# Side-chain replacements in a minibinder against 6-phospho 3-hexuloisomerase

The target was a bacterial 6-phospho 3-hexuloisomerase, a sugar phosphate isomerase.

Target sequence: METSQYLSEVIKELQFVPQLISDTESEQLIHSIAAANKVFVAGAGRSGFMIRSLAMRLMHMGIQAYVVGETVTPGLSEGDLLIIGSGSGETKSLASMADKAKKLGASLALLTTSPESTIGKLADIIVKLPGAPKDPSNKNYQTIQPMGSLFEQTLLLYGDALVLRTMKLRKLTSESMYGQHANLE

Starting minibinder: RLTESEYYELKEALLERMEDELDAAIRAYRRDKSISWADLNAALRRIARRFEREKQALKARYQ

Folding the sequences together gives this model.
């Protein structure tokens, strides 16, 4: 297969994602984001890149959004929301962070393939996303992609869908968000 | 049994009502300091779950 044909296969895999998304879980997340004082995001590896993209869009919508571990990140406290993107829900550094957030009185949201994971058991809000690397029991949901690629792609696209839904609820347009975009670039 | 047009009209009304309830919960939290952050998030979850049940009931009336 040529590169364009592989891209077609990736898109075909993603076409099954919308029917696997819970709008109930999504609405809970959206309204918790709206009510939070500050929103913090965290993830490892490629999931970290995807969840950072969500933080930037939240900032464009006027939400106080931060990436855990950046130089100017403020402290987490009660009334704040931590959003973790983790396919396994088992990454040790993220699990430690989740436990600390709960002890500080923050709410925890997890975007994961594994709601019953270590982090999932701590979470107040769970959004189950498809894209687990391998599930021998699910013969109708297969990927040609390595590792957690399908989950990571889903995490990015789900974040974009959340942004669109949030824009609708807040009556924002691309034009109104452009004025909040970084203007030194 | 509902027509397609009736179904989508009723679905939009249901969604608007749910959003009004979710927004009202947030406003109550902001006005009343006795409502904890945990209490608000529990309320958001309860409202969203009730909406899901109502949405499924409405869908069952459409073919």

The site comprised the target's largely helical stretch from S22 to A36, nearby loop and strand residues including D80, S107 and D124, and helical R165 and L169. The binder faced it with two helices. All structures and binding effects were computed, not measured.

## 1. L22T

Binder L22, in helix 1, lay against target H31. The predicted interaction suffered badly with threonine, and leucine was retained. The mutant could not be placed reliably on the target. A shorter, more polar side chain probably covered the histidine ring poorly.

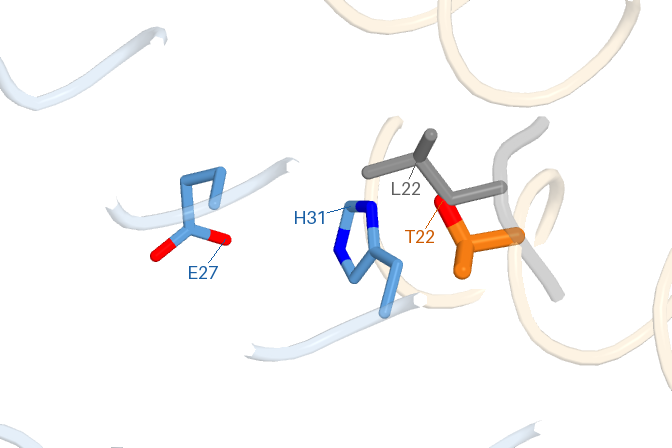
L22T near target E27 and H31, with the old side chain gray, the new one orange and target residues blue. In every panel, a dashed line is a polar contact in that particular model; the text counts only contacts that most of the models share.

## 2. E19M

Binder E19, in helix 1, made a salt bridge with target R165, hydrogen-bonded to H31 and touched L169, while sitting near the like-charged E27. Carrying E19M, the binder was predicted to interact far more weakly than the starting design, so glutamate stayed. No dependable binding mode emerged, plausibly because methionine could not pair with the arginine's charge.

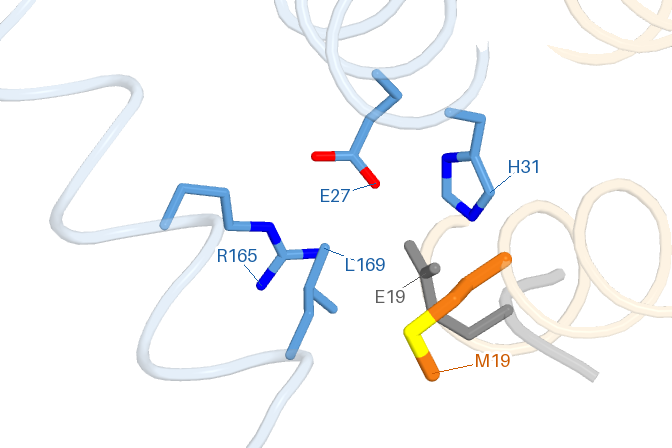
E19M with target E27, H31, R165 and L169.

## 3. L22Q and W37T

Binder L22 touched target H31. Binder W37, in helix 2, rested on target A35, A36, G79, D80 and S107, hydrogen-bonding to S107 and the D80 backbone. The prediction read as a large loss in affinity, and both replacements were dropped. The mutant's placement was uncertain. Both removed nonpolar surface, and either could have been responsible.

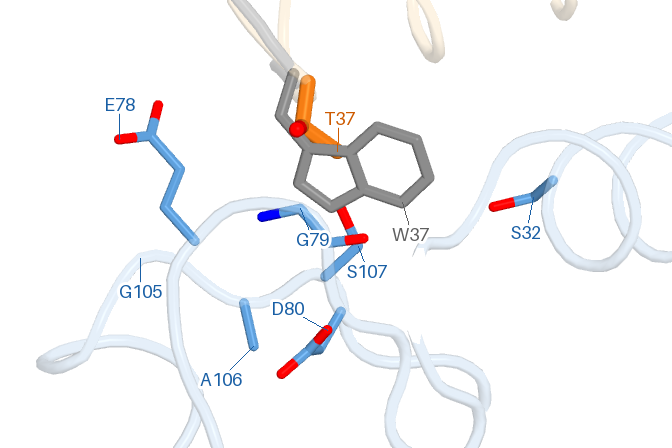
W37T, overlaid on the earlier design's pose, with target S32, E78, G79, D80, G105, A106 and S107.

## 4. F51A

Binder F51, in helix 2, had no consistent contact with the target. F51A was flagged as probably binding far more tightly in the model, and it became the best design so far.

A51 only grazed target T24, but contacts shifted elsewhere. Binder M18 reached target T24, binder L22 met target E27, and binder D23 hydrogen-bonded to target H31. Hydrogen bonds from binder E19 to target H31 and binder N41 to target S107 disappeared. Removing the bulky ring may have let helix 1 settle against the target.

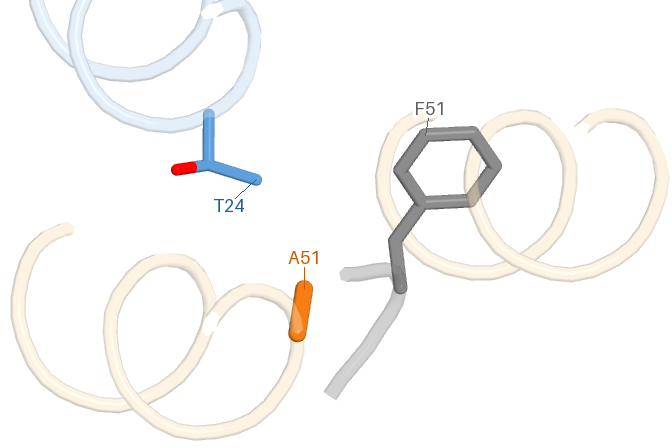
F51A with target T24.

## 5. N41D and A51S

In binder helix 2, N41 hydrogen-bonded to target S32, and A51 brushed target T24. With these replacements, the binder was expected to bind far less avidly, and neither was kept. The complex had no trustworthy arrangement. Aspartate may have been repelled by target D124, or serine may have been too polar for its position.

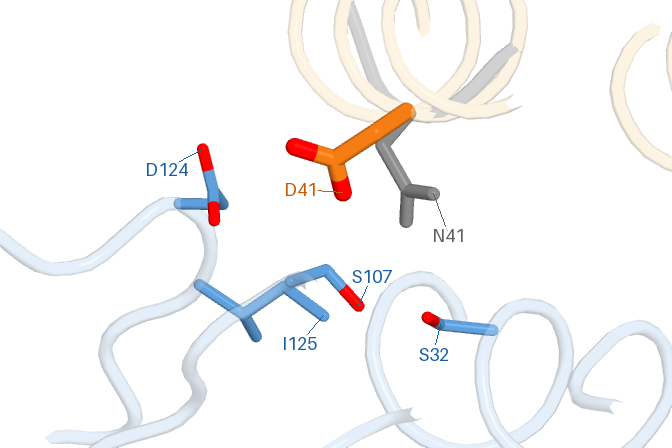
N41D, overlaid on the earlier design's pose, with target S32, S107, D124 and I125.

## 6. L22I

Binder L22 now lay against target E27 and H31. The modelled interaction suffered greatly with isoleucine, so leucine remained. New contacts could not be assigned reliably. Since isoleucine is also nonpolar, shape seemed to matter: like threonine, it branches next to the backbone, which can hinder packing within a helix.

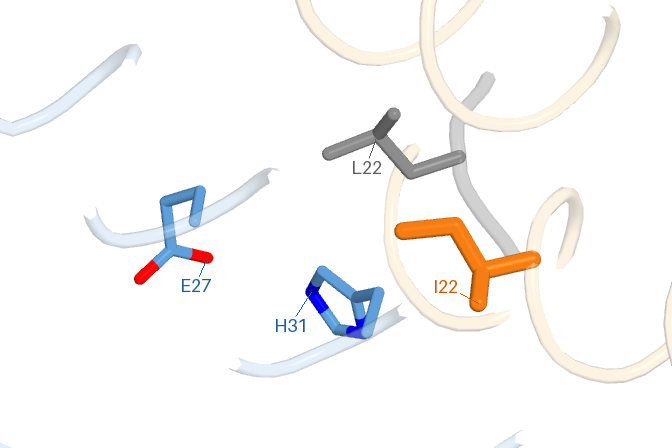
L22I with target E27 and H31.

## 7. L44E

Binder L44, in helix 2, rested on target H31 and S32. Carrying L44E, the binder formed a far weaker predicted interaction than the best design so far, and the mutant was discarded.

E44 merely skimmed target Q28, H31, S32 and A35. Helix 1 gained contacts, including a salt bridge from binder K11 to target D23, but helix 2 lost contacts with target D80, S32 and T24. A partly buried charge was probably a poor substitute for nonpolar packing.

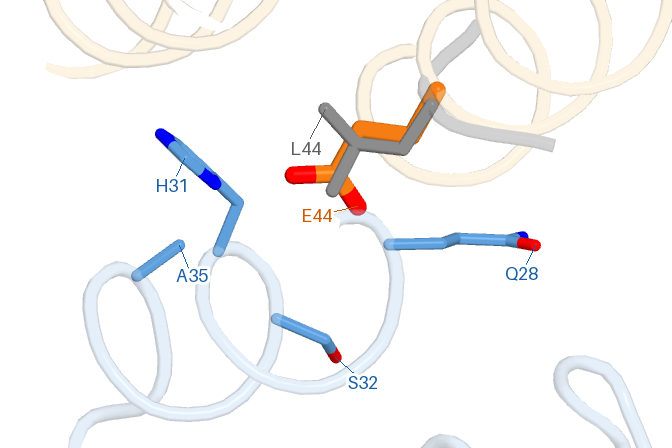
L44E with target Q28, H31, S32 and A35.

## 8. R49A

Binder R49, in helix 2, made no lasting target contact. The calculation suggested no real difference in affinity, and R49A was not adopted. Alanine also stayed clear of the target, consistent with a position outside the interface.

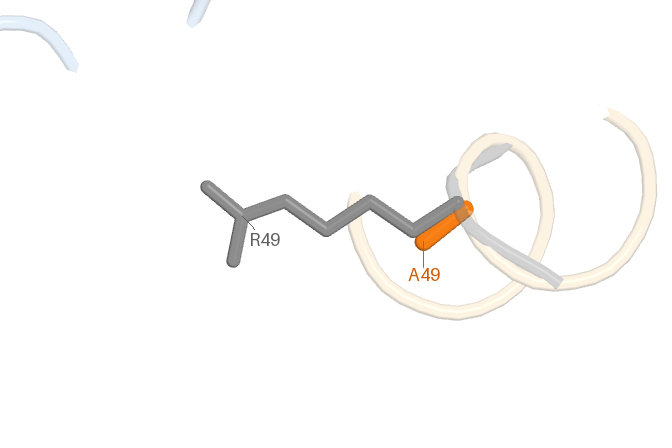
R49A, with no target residue close enough to be drawn.

## 9. A51N

Binder A51 lightly touched target T24. The prediction flagged A51N as probably looser than the best design so far, so alanine stayed. N51 had no persistent target contact. Binder M18 lost its packing against target T24, as did binder L22 against target E27, although binder E19 gained packing against target R165. This partial reversal of the F51A contacts suggested that position 51 needed a very small side chain.

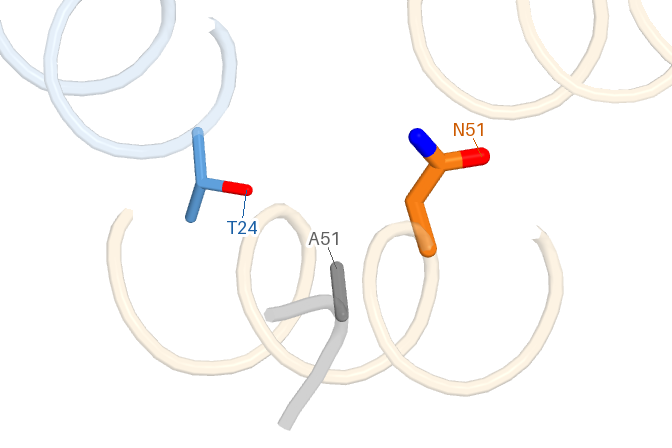
A51N with target T24.

## 10. R45K and E52R

In binder helix 2, R45 formed a salt bridge with target D124, while E52 touched and hydrogen-bonded to target T24. With both replacements, the binder was expected to bind much as before, and neither was carried forward.

K45 lay against target Q28 instead. R52 still touched target T24 and paired with E25, while binder K55 paired with target D23. The new salt bridges may simply have offset the lost bonds.

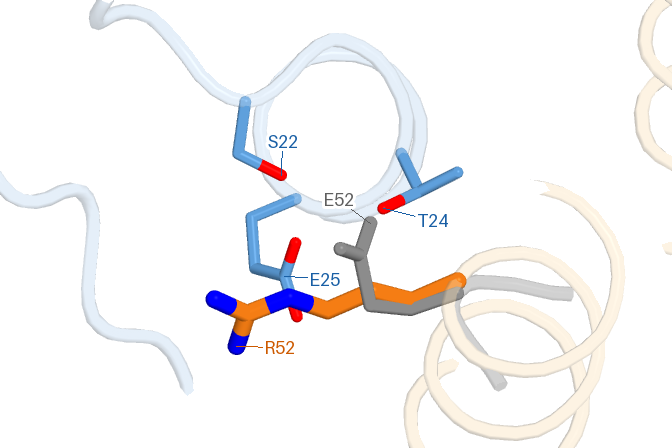
E52R with target S22, T24 and E25.

## 11. E19D and K55E

Binder E19 paired with target R165 and pressed against the like-charged E27. Binder K55, in helix 2, grazed target S22, D23 and T24. The predicted interaction benefited, and this mutant became the best design so far.

D19 kept the salt bridge and packed against target H31 rather than E27, though that acid remained close. E55 sat near another acid, target D23, which gained a salt bridge with binder K11. Binder W37 reached target E78, while binder N41 and E52 lost their hydrogen bonds. The shorter acid may have fitted better, but neither replacement was tested alone.

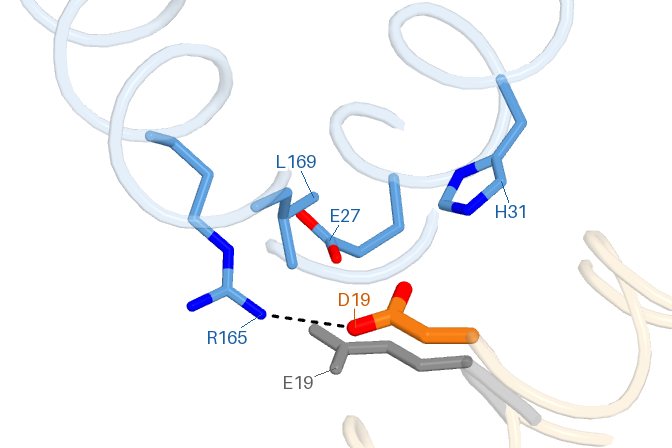
E19D with target E27, H31, R165 and L169.

## 12. M18I and R45E

Binder M18, in helix 1, lay against target T24 and E27, while binder R45 now only brushed target Q28 and D124. The computed affinity read as essentially unchanged, and the pair was set aside. Both new residues kept those contacts, and binder E55 gained hydrogen bonds to target S22 and the D23 backbone. Both positions appeared tolerant, unless opposing effects cancelled.

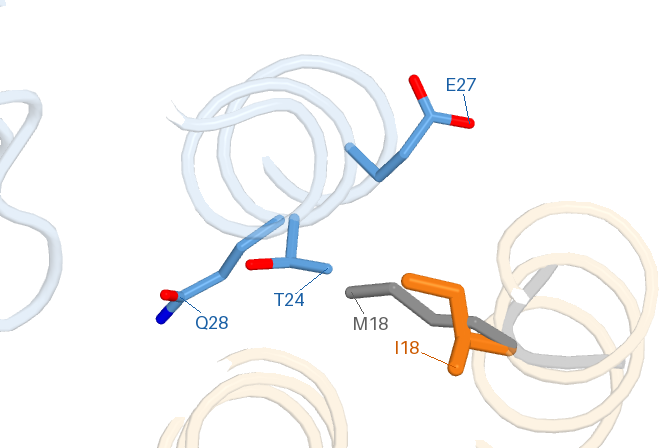
M18I with target T24, E27 and Q28.

## 13. N41T

Binder N41 now made only glancing contact with target S32 and S107. Carrying N41T, the binder was predicted to interact far more weakly, so asparagine was retained. No reliable placement was found. The faint original contacts did not explain so large a loss, though threonine's branching may have disturbed the helix.

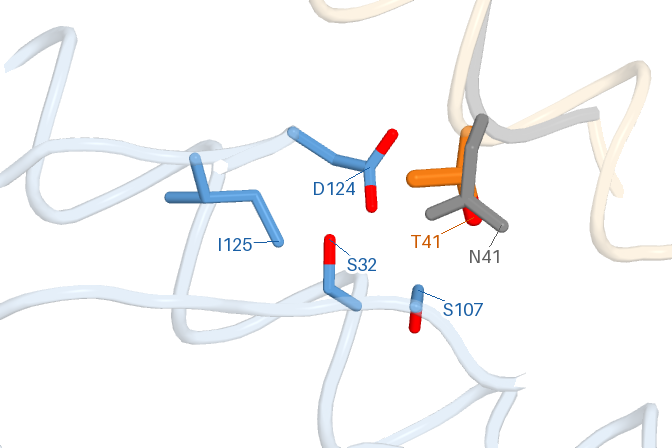
N41T, overlaid on the earlier design's pose, with target S32, S107, D124 and I125.

## 14. R30G and W37F

Binder R30, in helix 1, hydrogen-bonded to the backbone of target A34. Binder W37 covered target A35, A36, E78, G79 and S107, hydrogen-bonding to S107 and the D80 backbone. Modelling flagged the pair as probably looser, and it was dropped.

G30 lost contact. F37 occupied much the same patch, adding target L81, but made neither hydrogen bond. Binder N41 regained hydrogen bonds to target S32 and S107, and binder L44 gained packing against target H31. Lost bonds at either replaced position, or glycine's flexibility, could have outweighed these gains.

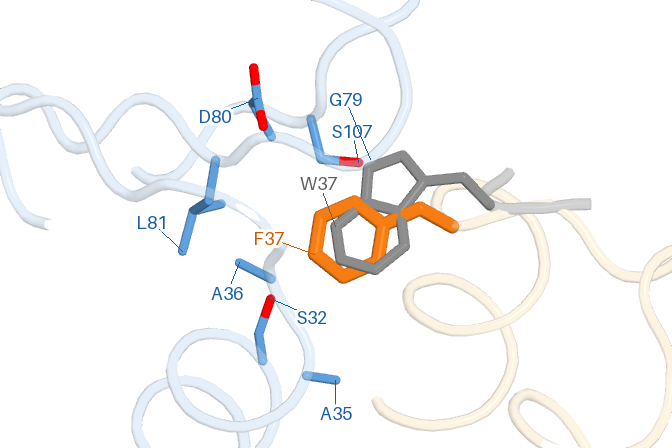
W37F with target S32, A35, A36, G79, D80, L81 and S107.

## 15. E52N

Binder E52 sat near the like-charged target E25. With E52N, the binder was expected to bind more avidly, and the replacement was kept. N52 hydrogen-bonded to target S22 and T24, and binder E55 gained hydrogen bonds to target S22 and the D23 backbone. The neutral amide probably relieved repulsion while suiting the target's hydroxyl groups.

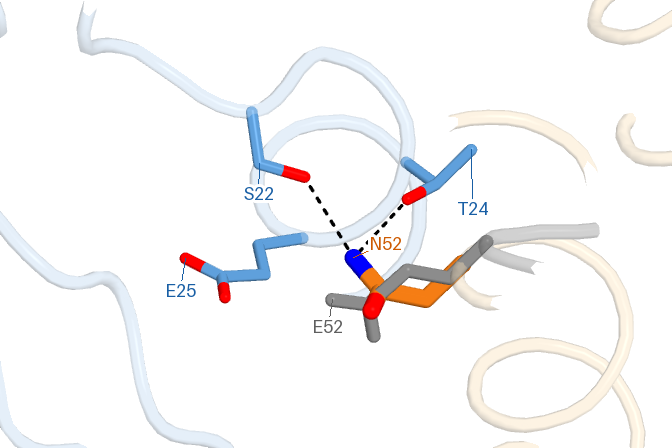
E52N with target S22, T24 and E25.

## The final design and what the target favored

The best design overall carried E19D, F51A, E52N and K55E. It was predicted to bind far better than the start, with a confidently modelled interface.

Final sequence: RLTESEYYELKEALLERMDDELDAAIRAYRRDKSISWADLNAALRRIARRANREEQALKARYQ

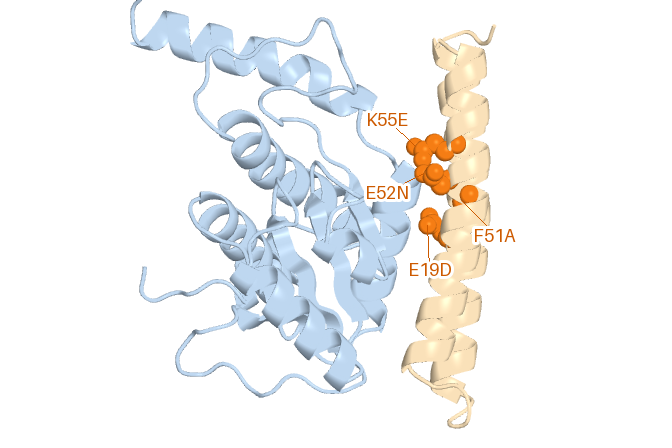
The final complex, with the target pale blue, the binder pale orange and side chains that differ from the start as orange spheres.

In binder helix 1, the predictions favored leucine at 22 against target E27 and H31, and an acid at 19 facing target R165. In helix 2, they favored asparagine at 41, leucine at 44, a small alanine at 51, and a neutral amide at 52 beside target S22 and T24. Binder W37 and R30, which both bonded to the target backbone, also appeared worth keeping, though they were only replaced in double mutants.

The predictions disfavored branching next to the backbone at binder positions 22 and 41, removing the charge at 19, placing an acid at 44, and adding bulk at 51. Additional salt bridges did not by themselves ensure better predicted binding.